Designing a minibinder for a Colwellia EAL domain

A protein strand with an open edge offers backbone hydrogen bonds, but water can make those too. A binder must pair with that edge while also fitting the side chains around it. On this target, an EAL domain-containing protein from an unclassified Colwellia, the edge runs from Y98 to F104, is rich in aromatic rings, and leads into a polar loop at T105 and N106.

Target sequence: MVEIIETVNVSDELVFNVAQLHKKGYVIALDDYDFESKWEVFFPYISIIKVDIEQVTFTQIEGLKKRLLSTNSHIKIIAERIETNQQYQQFKALAIDYYQGYFFTNPK

Starting binder, 82 residues: GVRDLRVVRLEEGGFRITIFDENGNVLDIEFLEDVEELTFDDARRAARRVFGPNQEFLMTIIPSDDEDVVPEIILERPRRRR

Structure prediction before any mutation:
Amino acid sequence: MVEIIETVNVSDELVFNVAQLHKKGYVIALDDYDFESKWEVFFPYISIIKVDIEQVTFTQIEGLKKRLLSTNSHIKIIAERIETNQQYQQFKALAIDYYQGYFFTNPK
Amino acid sequence: GVRDLRVVRLEEGGFRITIFDENGNVLDIEFLEDVEELTFDDARRAARRVFGPNQEFLMTIIPSDDEDVVPEIILERPRRRR
């Protein structure tokens, strides 16, 4: 899986290179999506958008899910930084495709 | 070696844990029969048993398209290294 990091500069060359990777069959993810419109040029070529639930709101993710279902239904959402069952249950209502978090085998 | 495990709730109750190597081959299958719902603590205990103590792991929850089917849970070692 190839990831587009939110700190990169969006350029015509980058868009072309991402499109070529997509054509070759690579799975491409947009990492730490911040809802800025400059990323939307990549939507035809990506399969995954990752959102950090500590950096974005429930309402933003809800709007993203609805938009993607109507305009780019091939894109899956990963909700990251799930640390508690309460957080999972809160975001579960949005029917997000994947929920992820890092844990340790020892309790904290 | 073990790279991940997949946890699936059984319709009869309990959970099936499938243990995979780094190539996706099944190494072992275990059952948790007395657990009605897998909590995050249950997932941590399963990861500890398989990966050992003091290990970081990634938990991925994959909901089913069918509301009546419980989610699949994947517990895996972090694979991204520099």

The binder lays its fourth strand, residues 56 to 62, along the edge, with its first helix alongside. All structures and binding outcomes here are computed, not measured. Each step edits the best design so far, called the template, and is judged against it.

Step 1. V7I/E56R changes the binder's first and fourth strands. V7 has no steady target contact, while E56 lies against target Y102 and F104. The pair is predicted to improve binding and becomes the template. I7 makes no steady contact either, R56 touches the same rings, and binder R44 moves its hydrogen bond from the backbone of target F104 to that of T105. Arginine may suit aromatic faces better than glutamate does, but neither edit is tested alone.

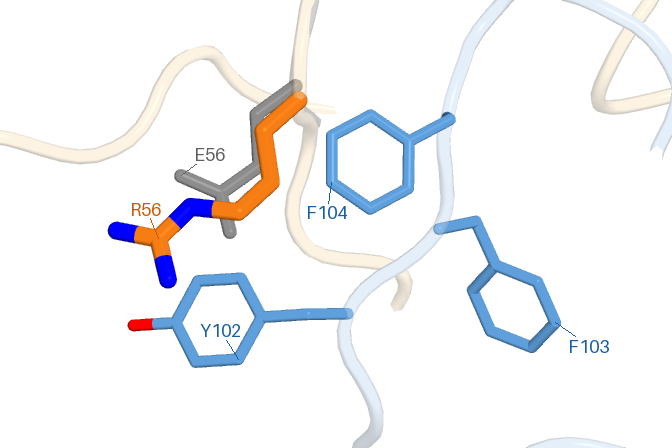
E56R beside target Y102, F103 and F104, with the old side chain gray, the new one orange and target residues blue. These views use one predicted model apiece and draw its polar contacts as dashes; some don't hold up in repeat predictions, and the text doesn't count them.

Step 2. P78V replaces a binder loop proline that rests on target Y102. This design is more likely to bind, by the model, and the edit is carried forward. V78 touches the same tyrosine, so the contacts do not explain the gain. Valine may fit the ring better or free the loop to settle.

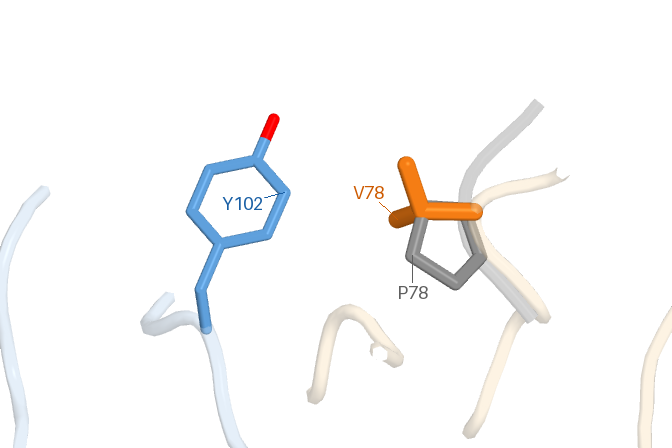
P78V next to target Y102.

Step 3. N54S/I61S puts serine in two places. Binder N54 hydrogen-bonds to target T105 and N106, while I61 pairs with the backbone of target Y99 and leans on Y88. Predicted binding is greatly diminished, so the template stands. S54 preserves the loop bonds. S61 still pairs with Y99 but loses Y88, and binder F40 slips off target I82 and T84. Lost hydrophobic bulk at 61 is a plausible cause, though N54S may contribute.

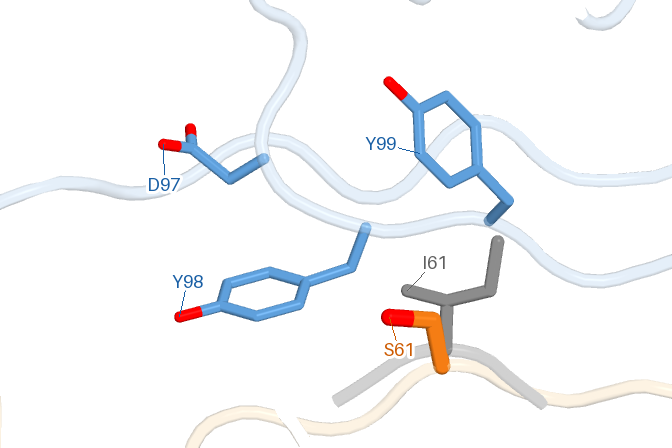
I61S near target D97, Y98 and Y99, with the old binder laid onto the new pose.

Step 4. M59Q alters a binder strand residue that bonds to the backbone of target G101 and packs against F103. The variant is far less likely to bind, by the model, and is dropped. Q59 retains both contacts, but binder F40 leaves target F103 as R44 and A47 move onto it. A polar amide probably pays a price for shedding water where methionine's nonpolar chain sits comfortably.

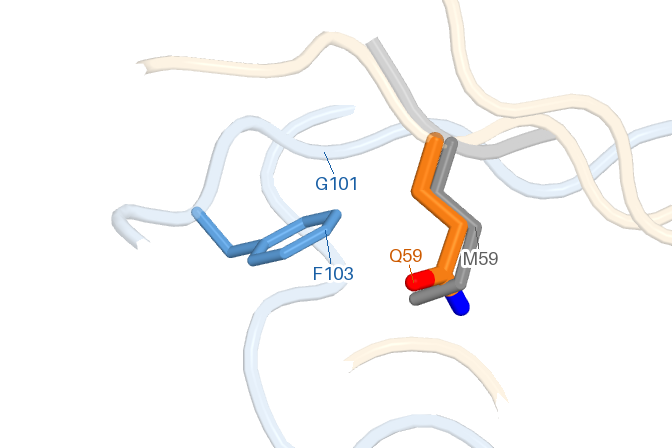
M59Q with target G101 and F103.

Step 5. Q55E adds a charge to a binder loop residue whose backbone hydrogen-bonds to target T105. Predicted binding is essentially unchanged, and the template keeps glutamine. E55 makes the same bonds, as one might expect when they come from the main chain.

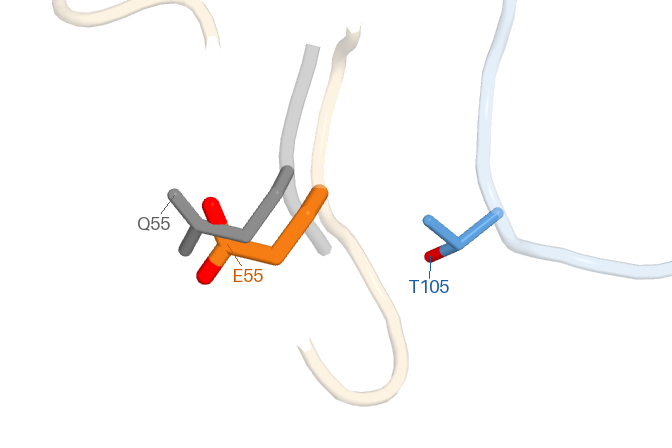
Q55E beside target T105.

Step 6. F40I/T60F edits the binder's helix and pairing strand. F40 spreads over target I82, E83, T84, N85 and F103, while T60 touches target Y98 and hydrogen-bonds to Q100. Together the edits are predicted to impair binding severely, and both are discarded. I40 gains a backbone bond to N85 but misses I82 and E83. F60 touches only Q100, without the hydrogen bond. Either loss could be responsible.

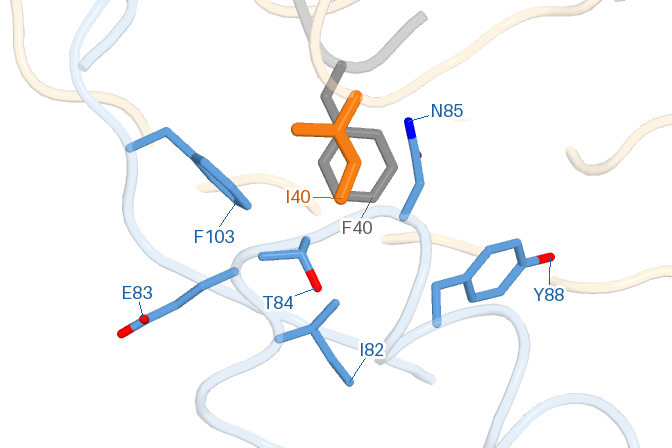
F40I among target I82, E83, T84, N85, Y88 and F103.

Step 7. R44M/L58K removes one positive charge and adds another. Binder R44 bonds to the backbone of target T105 and touches P107, while L58 covers target Q100, G101 and Y102. The model makes this design less likely to bind, and it is set aside. M44 trades the loop for F103, and K58 reaches only Y102. Methionine cannot donate arginine's hydrogen bond and lysine may prefer water, but their effects cannot be separated.

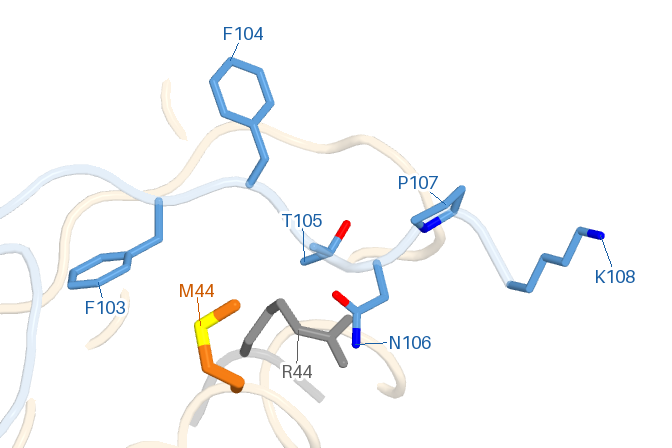
R44M near target F103, F104, T105, N106 and P107.

Step 8. A47V/I61V enlarges a binder helix residue that just grazes target T105 and shortens the strand residue meeting target Y88 and Y99. Binding is predicted to diminish sharply, leaving the template unchanged. V47 now presses on T105 and V61 keeps its partners, but binder R44 and N54 lose hydrogen bonds to the target loop. Crowding at 47 or a looser fit at 61 could explain it.

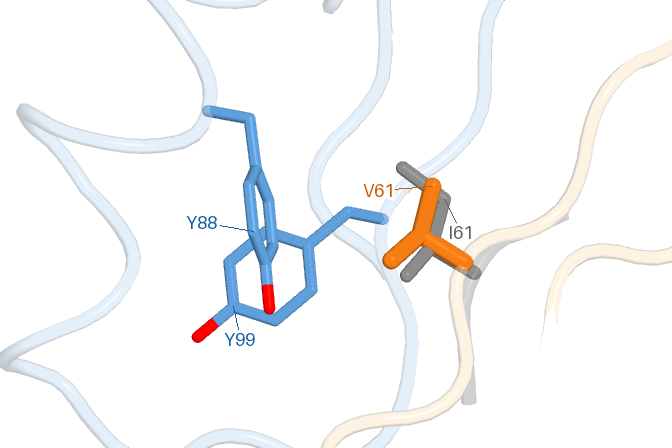
I61V with target Y88 and Y99.

Step 9. R48Q/M59R changes binder R48, which lies against target T105, and M59, which meets target G101 and F103. This variant is much less likely to bind, by the model, and is not kept. Both new residues retain those partners, but binder F40 loses target I82 and F103. Step 4 suggests that a polar side chain at 59 is again the trouble, although R48Q is not cleared.

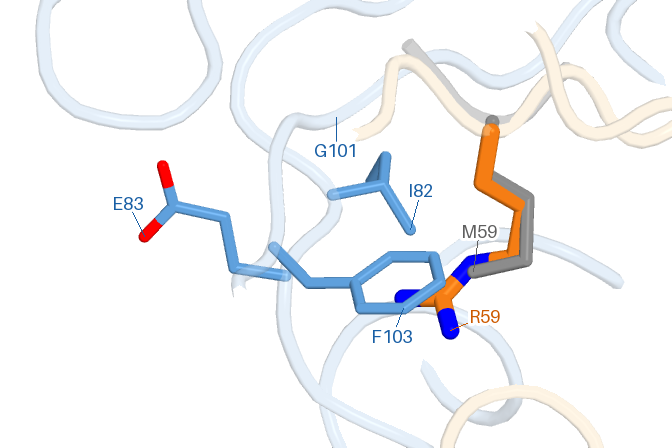
M59R among target I82, E83, G101 and F103.

Step 10. L58F brings a ring to the binder position covering target Q100, G101 and Y102. The edit is predicted to impair binding, so leucine stays. F58 touches the same residues, but binder R56 loses target Y102 and T60 loses target Y98. The larger side chain may disturb its neighbors along the strand.

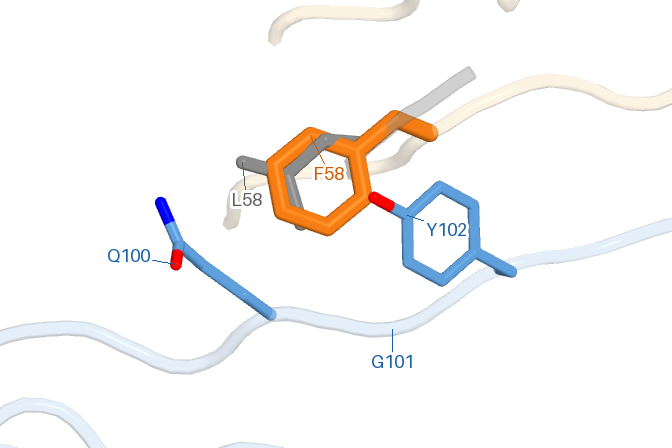
L58F over target Q100, G101 and Y102.

Step 11. E36D shortens an acidic binder loop residue with no steady target contact. The design is about as likely to bind, by the model, and the template is retained. D36 also stays clear of the target and carries the same charge.

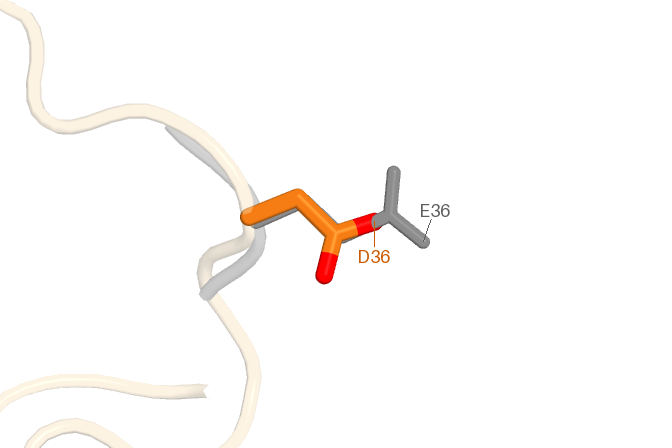
E36D, with no target residue close enough to draw.

Step 12. E33Y puts an aromatic ring on a binder loop, where E33 has no lasting target contact. Predicted binding is diminished, and the edit is dropped. Y33 makes no steady contact either, so the interface offers no explanation.

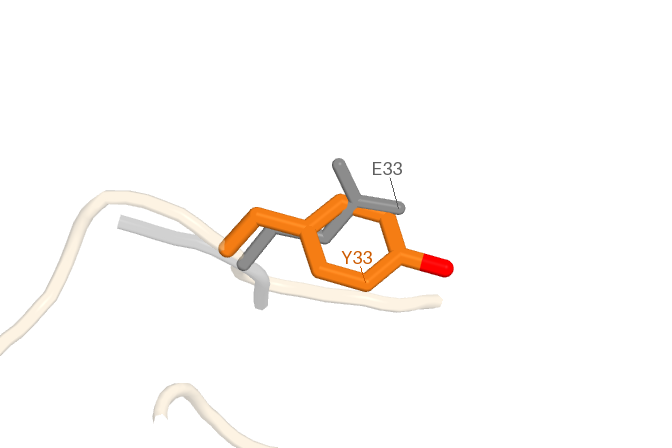
E33Y, with no target residue near enough to show.

Step 13. R81W changes the binder's tail, where R81 has no steady target partner. This is predicted to impair binding and is not adopted. W81 reaches target V2 and L21, and the pose shifts. Binder E37 gains a salt bridge with target K92, while R44 loses target T105. The new contacts may come at the expense of the main site.

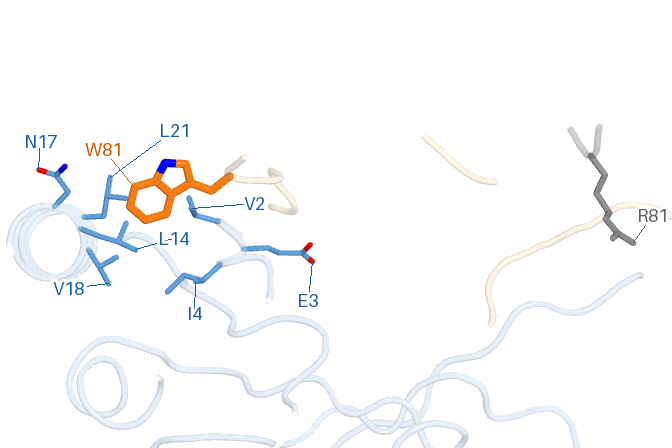
R81W near target V2, V18 and L21, with the old binder laid onto the new pose.

Step 14. I19F enlarges a residue in the binder's second strand that makes no steady target contact. The model finds the result far less likely to bind, so isoleucine remains. F19 has no steady contact either, yet binder R44 and N54 lose bonds to target T105 and N106. The ring may distort the binder's own packing.

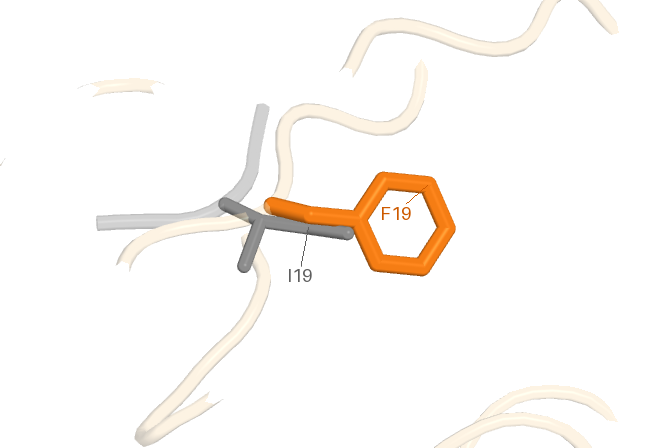
I19F, with no target residue close enough to draw.

Step 15. A43R/Q55E combines an edit at binder helix residue A43, which has no steady target contact, with one at Q55, whose backbone bonds to target T105. The pair is predicted to boost binding and becomes the template. E55 keeps those bonds, and R43 finds no steady target partner. Since Q55E alone was neutral, the gain probably comes from A43R or the combination, though the contacts do not show how.

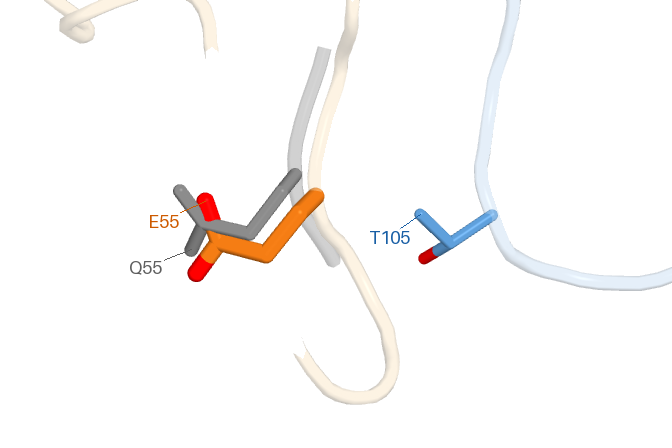
Q55E next to target T105.

Step 16. F57L shrinks a binder strand residue that pairs with the backbone of target F103 and packs against F103, F104 and T105. The variant is less likely to bind, by the model, and is passed over. L57 keeps the pairing but packs only against T105, while binder R43 and R44 move onto target F103. Leucine seems too small to replace the ring.

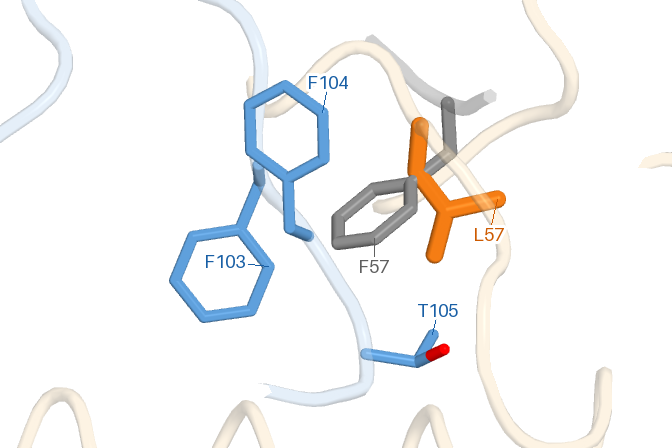
F57L with target F103, F104 and T105.

Step 17. R44T/M59S shortens two binder side chains. R44 lies along target T105, N106 and P107, and M59 meets target G101 and F103. Binding is predicted to be severely impaired, and the template holds. The model cannot place this binder with confidence, so no new contacts can be read. The result fits the earlier polar edits at 59, but R44T may share the blame.

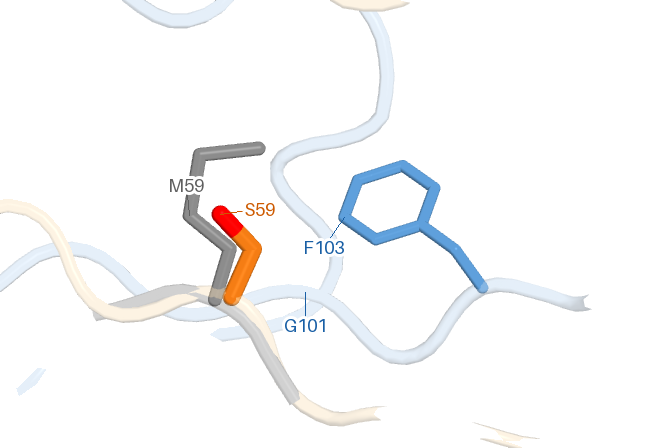
M59S near target G101 and F103.

Step 18. F57Y/L58F edits adjacent binder residues that together span target Q100 to T105. The pair is predicted to diminish binding and is not kept. Both new rings retain their predecessors' contacts. L58F was already unfavorable on an earlier template, so the effect of tyrosine's hydroxyl remains unknown.

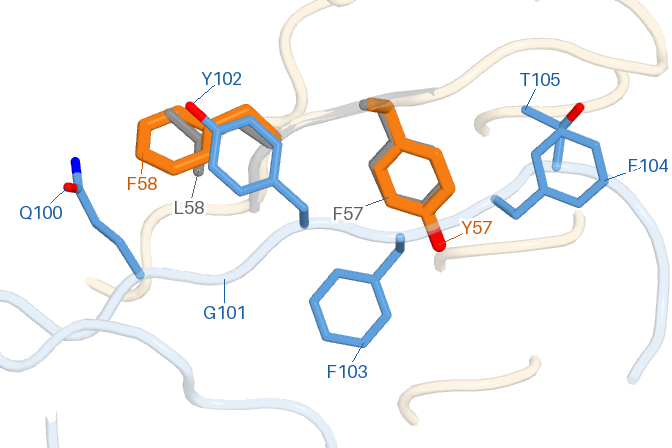
F57Y/L58F along target Q100 to T105.

The best design is the template from step 15, carrying V7I/A43R/Q55E/E56R/P78V. By the model, it is far more likely to bind than the starting binder, and its interface is predicted with confidence.

Final binder: GVRDLRIVRLEEGGFRITIFDENGNVLDIEFLEDVEELTFDDRRRAARRVFGPNERFLMTIIPSDDEDVVPEIILERVRRRR

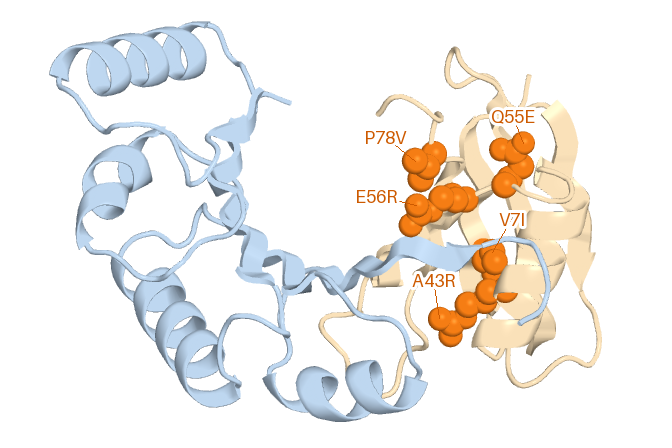
The final complex, with the target pale blue, the binder pale orange and side chains that differ from the start as orange spheres.

For this target, the predictions favor a binder strand whose residues 57, 59 and 61 pair with target F103, G101 and Y99. Backbone pairing alone appears insufficient, since it survives several unfavorable edits. The best-supported side chains on the binder are an aromatic ring at 57, nonpolar methionine at 59, leucine rather than a ring at 58, and valine rather than proline at 78, against target Y102.

Paired edits give weaker support to binder F40 over target I82 to N85, T60 bonding to target Q100, I61 against target Y88, and R44 with a small residue at 47 beside the target's T105 loop. Arginines at binder 43 and 56 each arrive in a favorable pair, while 55 accepts glutamine or glutamate. The predictions argue against polar side chains at 59 and against adding aromatic bulk outside the main interface, as at binder 19, 33 and 81.